# Fitting an antibody to an XRE family regulator

The surface in question, on an XRE family transcriptional regulator from *Limnoglobus roseus*, combines helices rich in glutamate with short loops and scattered hydrophobic side chains. Every structure and outcome here is a computational prediction, not a measurement.

Target: MPFSGQKMRELREEAGVDREQLANEVGSTKQYISHLENGVKKNPAFDLVERLAKALGTECTAFAADGVAEQEEPPTPKKKPRK

Starting antibody Fv: VH: QVQLQESGAELVRPGASVKLSCKASGYTDTGGGFNWVKQRPGQGLEWIGNILPGFDLINYNQKFKDKATLTVDKSSNTAYIQLSSPTSEDSAVYYCTRNQNQTRYWGQGTTLTVSA VL: DIQLTQSPALMSASPGEKVTMTCSASSSGRGHYWYQQKPRSSPKPWIYLTSNLVSGVPARFSGSGSGTSYSLTISSMEAEDAATYYCQQNVDQTRTFGGGTKLELK

Predicted structure:
């Protein structure tokens, strides 16, 4: 599943945590967190995704891209399931 | 099983400080925050603020910054909201909420009535 | 900072009708959520992060939107869907609820 930096940012802001606070909690850097959220880095290590989910009180699937606002090549994103 | 148990209904006189509680049980992590939401009778929802024990952080809606004080007891996993100098405008249901695995759990709500 | 306007404030639908309600933000925010509330009950999470249904929400519900415009759709109204629906959006470390859309069974 593609990682959604937009969803990560939404969850971080929902928790009320800034990028530096999240980075410190998960053992990363403010810059790397910013790169994930802005789409500069797209393939975080799974262990980091697990630490992000735990820190933000959610599951890894909450970071899954739904294919519209986070669209990236390949040529077309798959449509999200209707049911 | 995840639960948020809020304290019982309160009837207070204007000016008498009041403290409501929300005990969380069944959570498997400590990263989530306790959020407090106010709903006056027949009206919509207002976010008061949250407290994030895993980050040692408190965030307030500016409207409630001088009305509400949020605290948490980490050992009992219990969040508190204290309302200073209550008036009739503070009569409302107060909900606590907390996330677990992409699900936001809501307490049953605590009704506060501030007598005239 | 963000103001959320839900439209319409009140609507009715017969069983089987398609229902669409909207949530407009004064500026782009992050994290868009919907809640269902029935009388004498706490709000129930319904849709998170724009389009994801909370576990147990019927498949006839969907959410969409981007930027400042978001919507909740019921493909075919059922009696149990009569409720008030609230949207919520986050900006930075604050949260804002919309004023609600009351959906009644016609």
């Amino acid at each position: 599943m593609p990682f959604s930096g937009q969803k990560m940012r939404e969850l971080r802001e929902e928790a009320g945590v800034d990028r530096e606070q999240l980075a410190n909690e998960v053992g990363s850097t403010k810059q790397y967190i910013s790169h994930l959220e802005n789409g500069v880095k797209k393939n975080p290590a799974f262990d980091l995704v697990e630490r992000l989910a735990k820190a933000l009180g959610t599951e890894c699937t909450a970071f899954a891209a739904d294919g519209v606002a986070e669209q990236e090549e390949p040529p077309t994103p798959k449509k999200k399931p209707r049911k | 099983q995840v639960q948020l148990q809020e304290s019982g209904a309160e009837l207070v006189r204007p000016g008498a400080s009041v403290k409501l509680s929300c005990k969380a049980s069944g959570y498997t992590d400590t990263g989530g925050g306790f959020n407090w939401v106010k709903q006056r009778p027949g009206q919509g929802l207002e976010w008061i603020g949250n407290i994030l024990p895993g980050f040692d952080l408190i965030n307030y809606n500016q409207k409630f910054k001088d009305k509400a004080t949020l605290t948490v007891d980490k050992s009992s996993n219990t969040a508190y909201i204290q309302l200073s100098s209550p008036t009739s405008e503070d009569s409302a249901v107060y909900y606590c909420t907390r996330n677990q695995n992409q699900t936001r759990y809501w307490g049953q709500g605590t009704t506060l009535t501030v007598s005239a | 900072d963000i103001q959320l306007t839900q439209s319409p404030a009140l609507m009715s639908a017969s069983p089987g009708e398609k229902v669409t309600m909207t949530c407009s933000a004064s500026s782009s925010g992050r994290g868009h959520y919907w809640y269902q509330q029935k009388p004498r009950s706490s709000p129930k999470p319904w849709i998170y992060l724009t389009s994801n249904l909370v576990s147990g929400v019927p498949a006839r519900f969907s959410g969409s939107g981007s930027g400042t415009s978001y919507s909740l759709t019921i493909s075919s109204m059922e009696a149990e869907d009569a409720a008030t629906y609230y949207c919520q959006q986050n900006v930075d470390q604050t949260r804002t609820f919309g004023g609600g859309t009351k959906l009644e069974l016609k």

HC and LC mark the binder's heavy and light chains; unprefixed residue names belong to the target. Numbering is sequential along each chain. Each candidate is built from, and compared with, the incumbent, the best design so far.

## Candidate 1

The starting design has no reliable pose, so its contacts are unknown. What does HC Phe55Ile, in CDR-H2, do to the interaction?

It is predicted to loosen it. Placement remains uncertain, leaving no contacts to explain why.

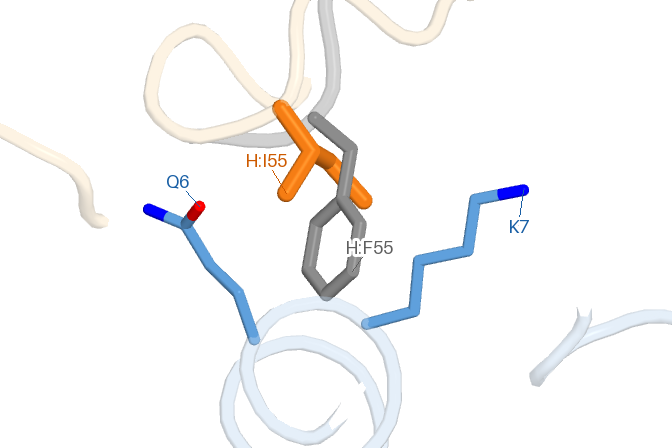
HC Phe55Ile with target Gln6 and Lys7, showing the old side chain gray, the new one orange and the target blue. Each close-up shows one of several predicted models, with close polar atoms joined by dashes; the text counts only contacts that most of the models share.

## Candidate 2

Does HC Leu52Val + LC Arg30Phe + LC Asp92Pro, at equally unplaced positions in CDR-H2, L1 and L3, disrupt association?

Yes, predicted association suffers. With no dependable pose, the cause stays open.

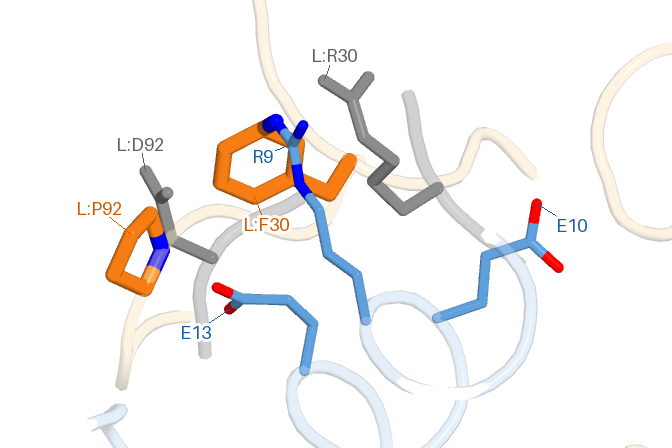
LC Arg30Phe and LC Asp92Pro with target Arg9, Glu10 and Glu13.

## Candidate 3

Does HC Gly54Leu + HC Gln102His + LC Asn90Leu, in the still unplaced CDR-H2, H3 and L3, reduce binding?

No, predicted binding increases, making this the incumbent. A pose emerges: HC Leu54 rests against Glu25 and Ala55, HC His102 against Leu11, and LC Leu90 against Glu14. Added nonpolar contact plausibly helps, since even glutamate has a greasy stem, but the swaps share the credit.

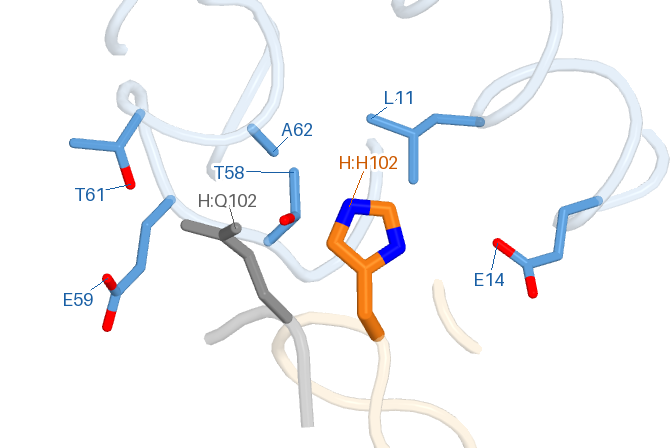
HC Gln102His with target Leu11, Glu14 and Thr58.

## Candidate 4

HC His102 touches Leu11, LC Tyr33 hydrogen-bonds to Glu14, and LC Gln93 to Gly16's backbone. Would HC His102Ile + LC Tyr33His + LC Gln93Met make the binder better?

Probably not; it looks worse. LC His33 keeps its bond, but HC Ile102 trades Leu11 for Ala62, and LC Met93 meets Gly16 and Val17 without a hydrogen bond. Either loss could matter.

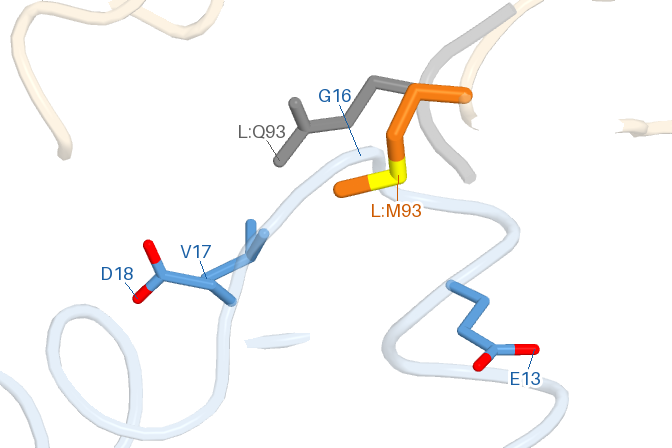
LC Gln93Met with target Gly16 and Val17.

## Candidate 5

HC Phe55 nestles among Val17, Gln21, Leu22, Glu25 and Ala55; HC Asn101 grazes Thr58 and Glu59; LC Leu49 touches Glu10. What does HC Phe55Val + HC Asn101Ser + LC Leu49Asn do to the interaction?

It loosens it greatly in the model, and the pose becomes uncertain. Losing the well-surrounded ring is the leading suspect, though it is not tested alone.

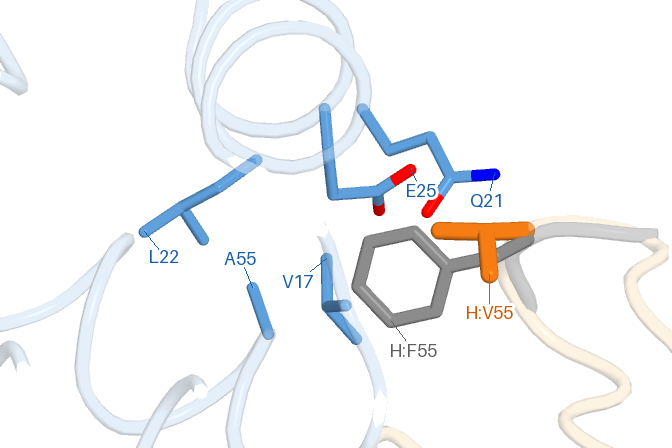
HC Phe55Val with target Val17, Leu22 and Ala55.

## Candidate 6

LC Leu90 lies against Glu14. Does LC Leu90Glu disrupt association?

Yes, severely, by prediction. No reliable pose survives, probably because a negative charge replaces nonpolar contact beside an acidic helix.

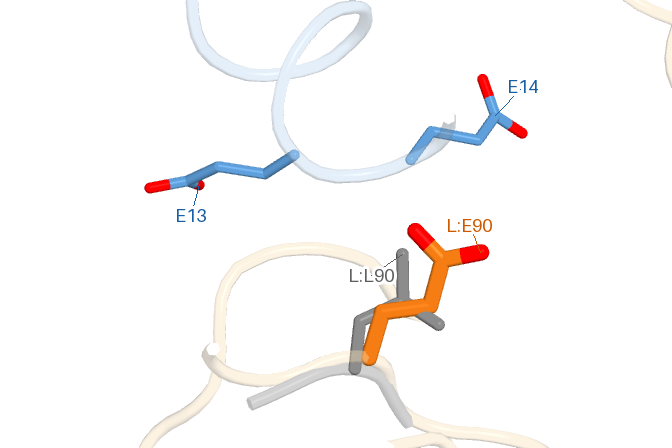
LC Leu90Glu with target Glu13 and Glu14.

## Candidate 7

HC Gly32 brushes Gly57, HC Leu54 contacts Glu25 and Ala55, and LC Gln93 bonds to Gly16. Does HC Gly32Pro + HC Leu54His + LC Gln93Arg reduce binding?

Yes, predicted binding falls. HC Pro32 meets Gly57, HC His54 hydrogen-bonds to Glu25, and LC Arg93 adds Asp18 and Gln21 as partners. However, LC Tyr33 releases Glu14 and LC Arg95 releases Glu13's backbone, which may outweigh those gains.

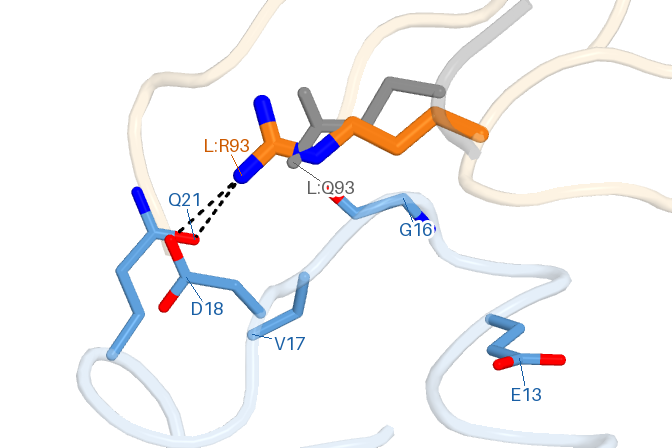
LC Gln93Arg with target Gly16, Asp18 and Gln21.

## Candidate 8

HC Leu52 sits against Ala15. Would HC Leu52Met make the binder better?

Probably not; it looks worse. Methionine also reaches Val17, and HC Arg104 gains a salt bridge to Glu14, so the contacts do not explain the decline.

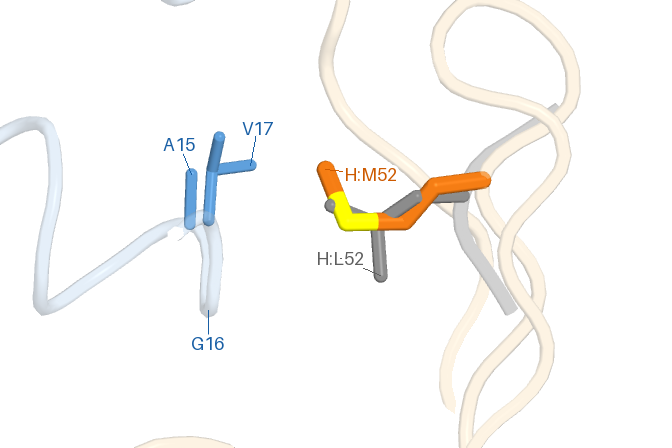
HC Leu52Met with target Ala15 and Val17.

## Candidate 9

LC Tyr33 leans on Glu14 and hydrogen-bonds to it. What does LC Tyr33Arg do to the interaction?

Nothing notable; the modelled interaction holds, and the incumbent stays. Arginine forms salt bridges with Glu10 and Glu14, but LC Arg30, LC Leu90 and LC Gln93 each lose a packing contact. Gains and losses may cancel.

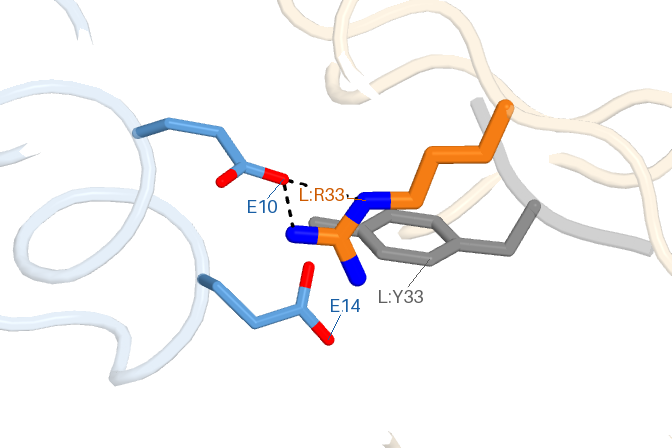
LC Tyr33Arg with target Glu10 and Glu14.

## Candidate 10

LC Arg30 forms a salt bridge with Glu13 beside the like-charged Arg9, LC Leu90 touches Glu14, and LC Gln93 bonds to Gly16. Does LC Arg30Phe + LC Leu90Ile + LC Gln93Arg disrupt association?

No, predicted association is essentially unaffected, and nothing is adopted. LC Phe30 covers Arg9 and Glu13, LC Ile90 keeps Glu14, and LC Arg93 exchanges the backbone bond for Asp18 and Gln21. Opposing effects could be hidden here.

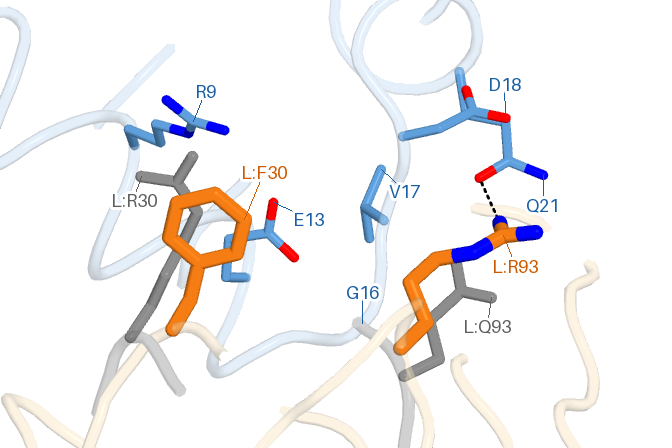
LC Gln93Arg and LC Arg30Phe with target Arg9, Glu13, Asp18 and Gln21.

## Candidate 11

Does HC Leu52Arg, replacing the leucine against Ala15, reduce binding?

Yes, predicted binding drops sharply and the pose is no longer trustworthy. Since methionine also fares worse, this spot may prefer a compact nonpolar side chain to a long one, especially a charged one.

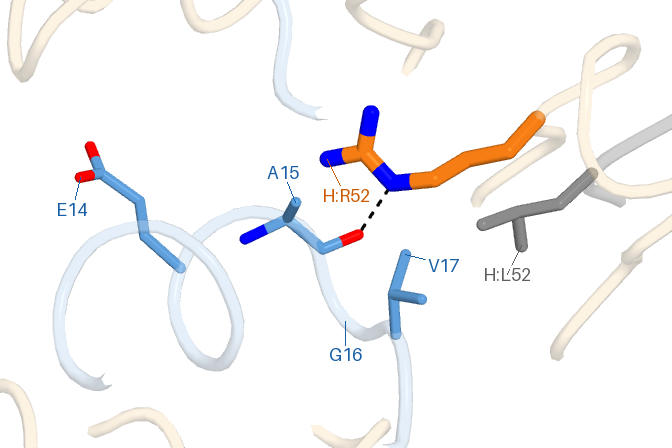
HC Leu52Arg with target Ala15 and Val17.

## Candidate 12

HC Leu52 touches Ala15, HC Phe55 occupies the patch around Leu22, and LC Arg30 spans Arg9 and Glu13. Would HC Leu52Met + HC Phe55Ser + LC Arg30Tyr make the binder better?

Probably not; it looks worse. The pose changes, with HC Met52 against Glu14 and Ala15, LC Tyr30 against Glu13, and HC Ser55 merely skimming Gly57. Losing the ring may unseat the binder, though the methionine is already a liability alone.

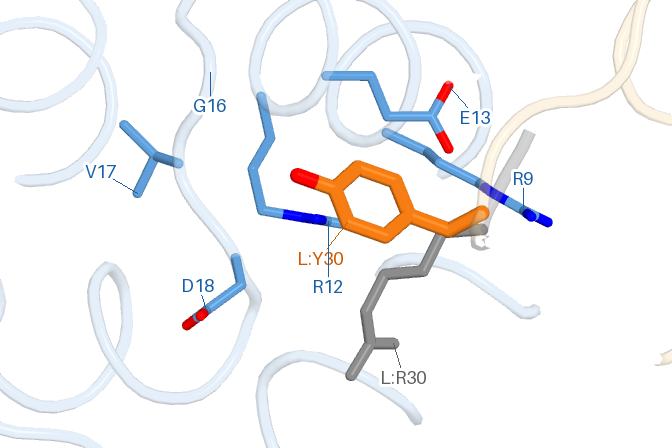
LC Arg30Tyr with target Arg9, Arg12 and Glu13.

## Candidate 13

HC Leu57 touches Gln21, while HC Asn101 grazes Thr58 and Glu59, and LC Asp92 grazes Glu13. What does HC Leu57Phe + HC Asn101Asp + LC Asp92Glu do to the interaction?

Nothing notable is predicted, so the incumbent remains. HC Asp101 hydrogen-bonds to Thr58, the other two keep their partners, and LC Gln93 loses packing with Gly16. These positions seem tolerant.

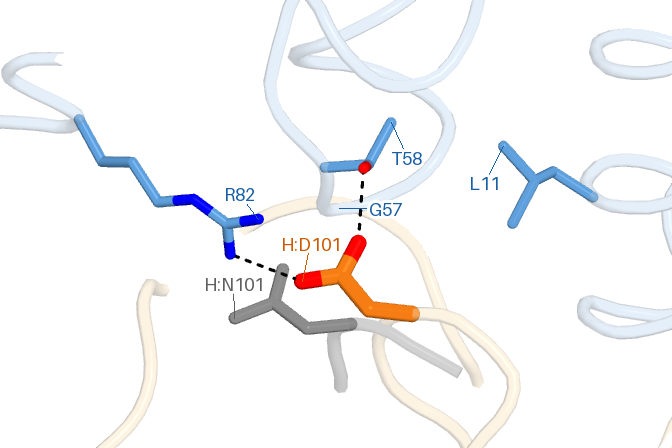
HC Asn101Asp with target Gly57 and Thr58.

## Candidate 14

LC Arg30 pairs with Glu13 but sits close to Arg9. Does LC Arg30Phe alone disrupt association?

No, association is predicted to improve, and this becomes the incumbent. The ring lies across Arg9, Glu10 and Glu13. Removing repulsion while covering their stems is apparently worth more than the salt bridge.

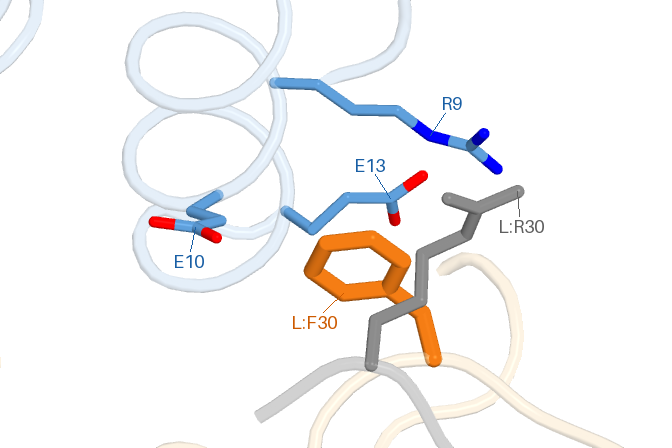
LC Arg30Phe with target Arg9, Glu10 and Glu13.

## Candidate 15

LC Gln93 now hydrogen-bonds to both Gly16's backbone and Gln21. Does LC Gln93Arg reduce binding?

Yes, it reduces predicted binding. Arginine keeps Gln21 and gains a salt bridge to Asp18, but leaves Gly16. Glutamine may fit this loop better, which could also explain why LC Arg30Phe brings no net gain in candidate 10.

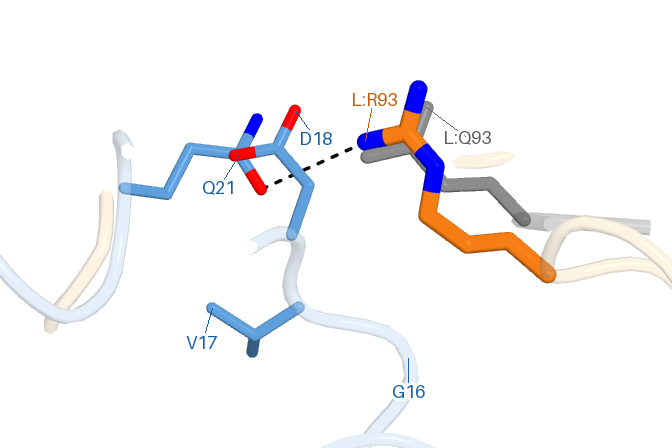
LC Gln93Arg with target Gly16, Asp18 and Gln21.

## Candidate 16

HC Gly32, HC Thr103 and LC Val91 make no lasting target contact. Would HC Gly32Pro + HC Thr103Lys + LC Val91Thr make the binder better?

Probably not; it looks worse. Only the proline reaches the target, at Gly57. LC Phe30 loses Glu10 and LC Gln93 its backbone bond, suggesting an indirect disturbance.

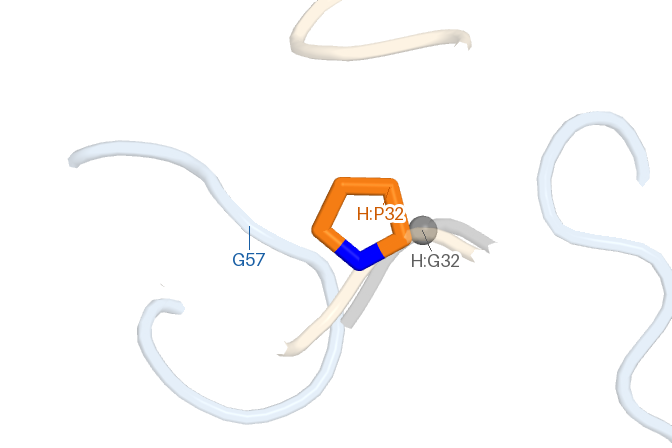
HC Gly32Pro with target Gly57.

## Candidate 17

HC Thr30 has no stable partner, HC Leu54 contacts Glu25 and Ala55, and HC Gln100 brushes Gly57. What does HC Thr30Pro + HC Leu54Tyr + HC Gln100Glu do to the interaction?

It is predicted to loosen it drastically, leaving no credible pose. A bulky tyrosine, a constrained backbone or another acid near this acidic surface could each be responsible.

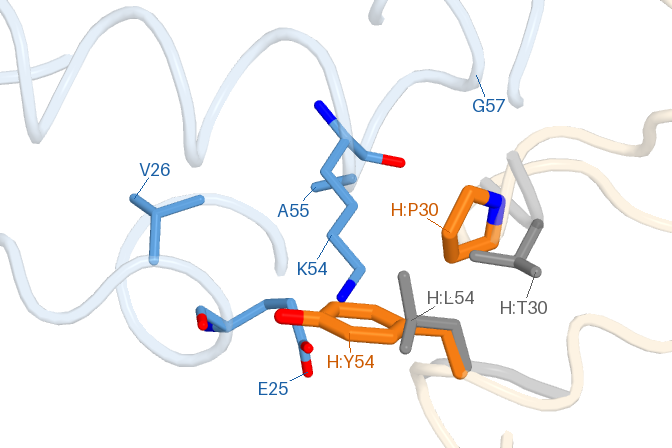
HC Leu54Tyr and HC Thr30Pro with target Glu25, Ala55 and Gly57.

## Candidate 18

HC Gly31 skims Ala15 and the stretch from Lys54 to Gly57, HC Gly32 has no lasting contact, and HC Arg104 grazes Glu14. Does HC Gly31Ser + HC Gly32Pro + HC Arg104Thr disrupt association?

No, modelled association is promoted, giving a new incumbent. HC Pro32 settles against Ala15 and Leu56, and HC Gln100 hydrogen-bonds to Gly57's backbone; the serine and threonine make no steady contact. Replacing two glycines may stiffen CDR-H1 usefully, but proline also appears in two poorer candidates, so credit goes to the combination.

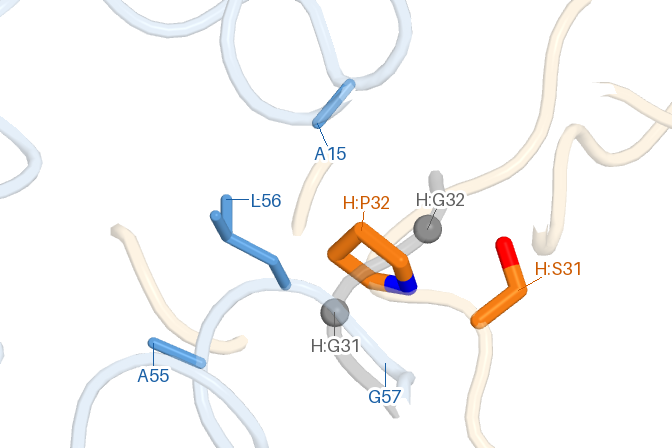
HC Gly32Pro and HC Gly31Ser with target Ala15, Leu56 and Gly57.

## What this target wants

Candidate 18 is the best overall, predicted to be far better than the start, with a confidently modelled interface. It retains the swaps from candidates 3, 14 and 18.

Final design: VH: QVQLQESGAELVRPGASVKLSCKASGYTDTSPGFNWVKQRPGQGLEWIGNILPLFDLINYNQKFKDKATLTVDKSSNTAYIQLSSPTSEDSAVYYCTRNQNHTTYWGQGTTLTVSA VL: DIQLTQSPALMSASPGEKVTMTCSASSSGFGHYWYQQKPRSSPKPWIYLTSNLVSGVPARFSGSGSGTSYSLTISSMEAEDAATYYCQQLVDQTRTFGGGTKLELK

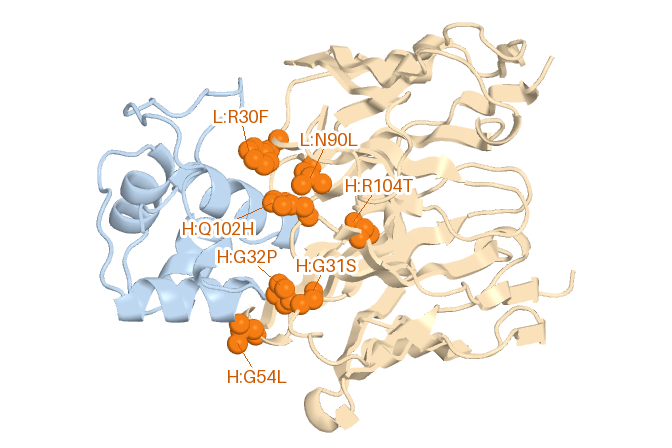
The final complex, with the target pale blue, the binder pale orange and side chains that differ from the start as orange spheres.

The predictions favor nonpolar cover over much of this charged surface: HC Phe55 in the Val17, Leu22 and Ala55 patch, HC Leu54 beside it, and HC Pro32 against Ala15 and Leu56. LC Phe30, LC Leu49 and LC Leu90 cover the helix from Arg9 to Glu14.

They also favor well-placed hydrogen bonds. HC His102 and LC Tyr33 hold Glu14, while LC Gln93, LC Arg95 and HC Asn99 engage the backbone around Glu13 to Gly16. HC Thr30, HC Gln100 and HC Asn101 secure the loop at Gly57 and Thr58.

They disfavor an acid at LC position 90, long side chains at HC position 52, arginine at LC position 93 and shrinking HC Phe55. An extra salt bridge alone is no promise of better predicted binding.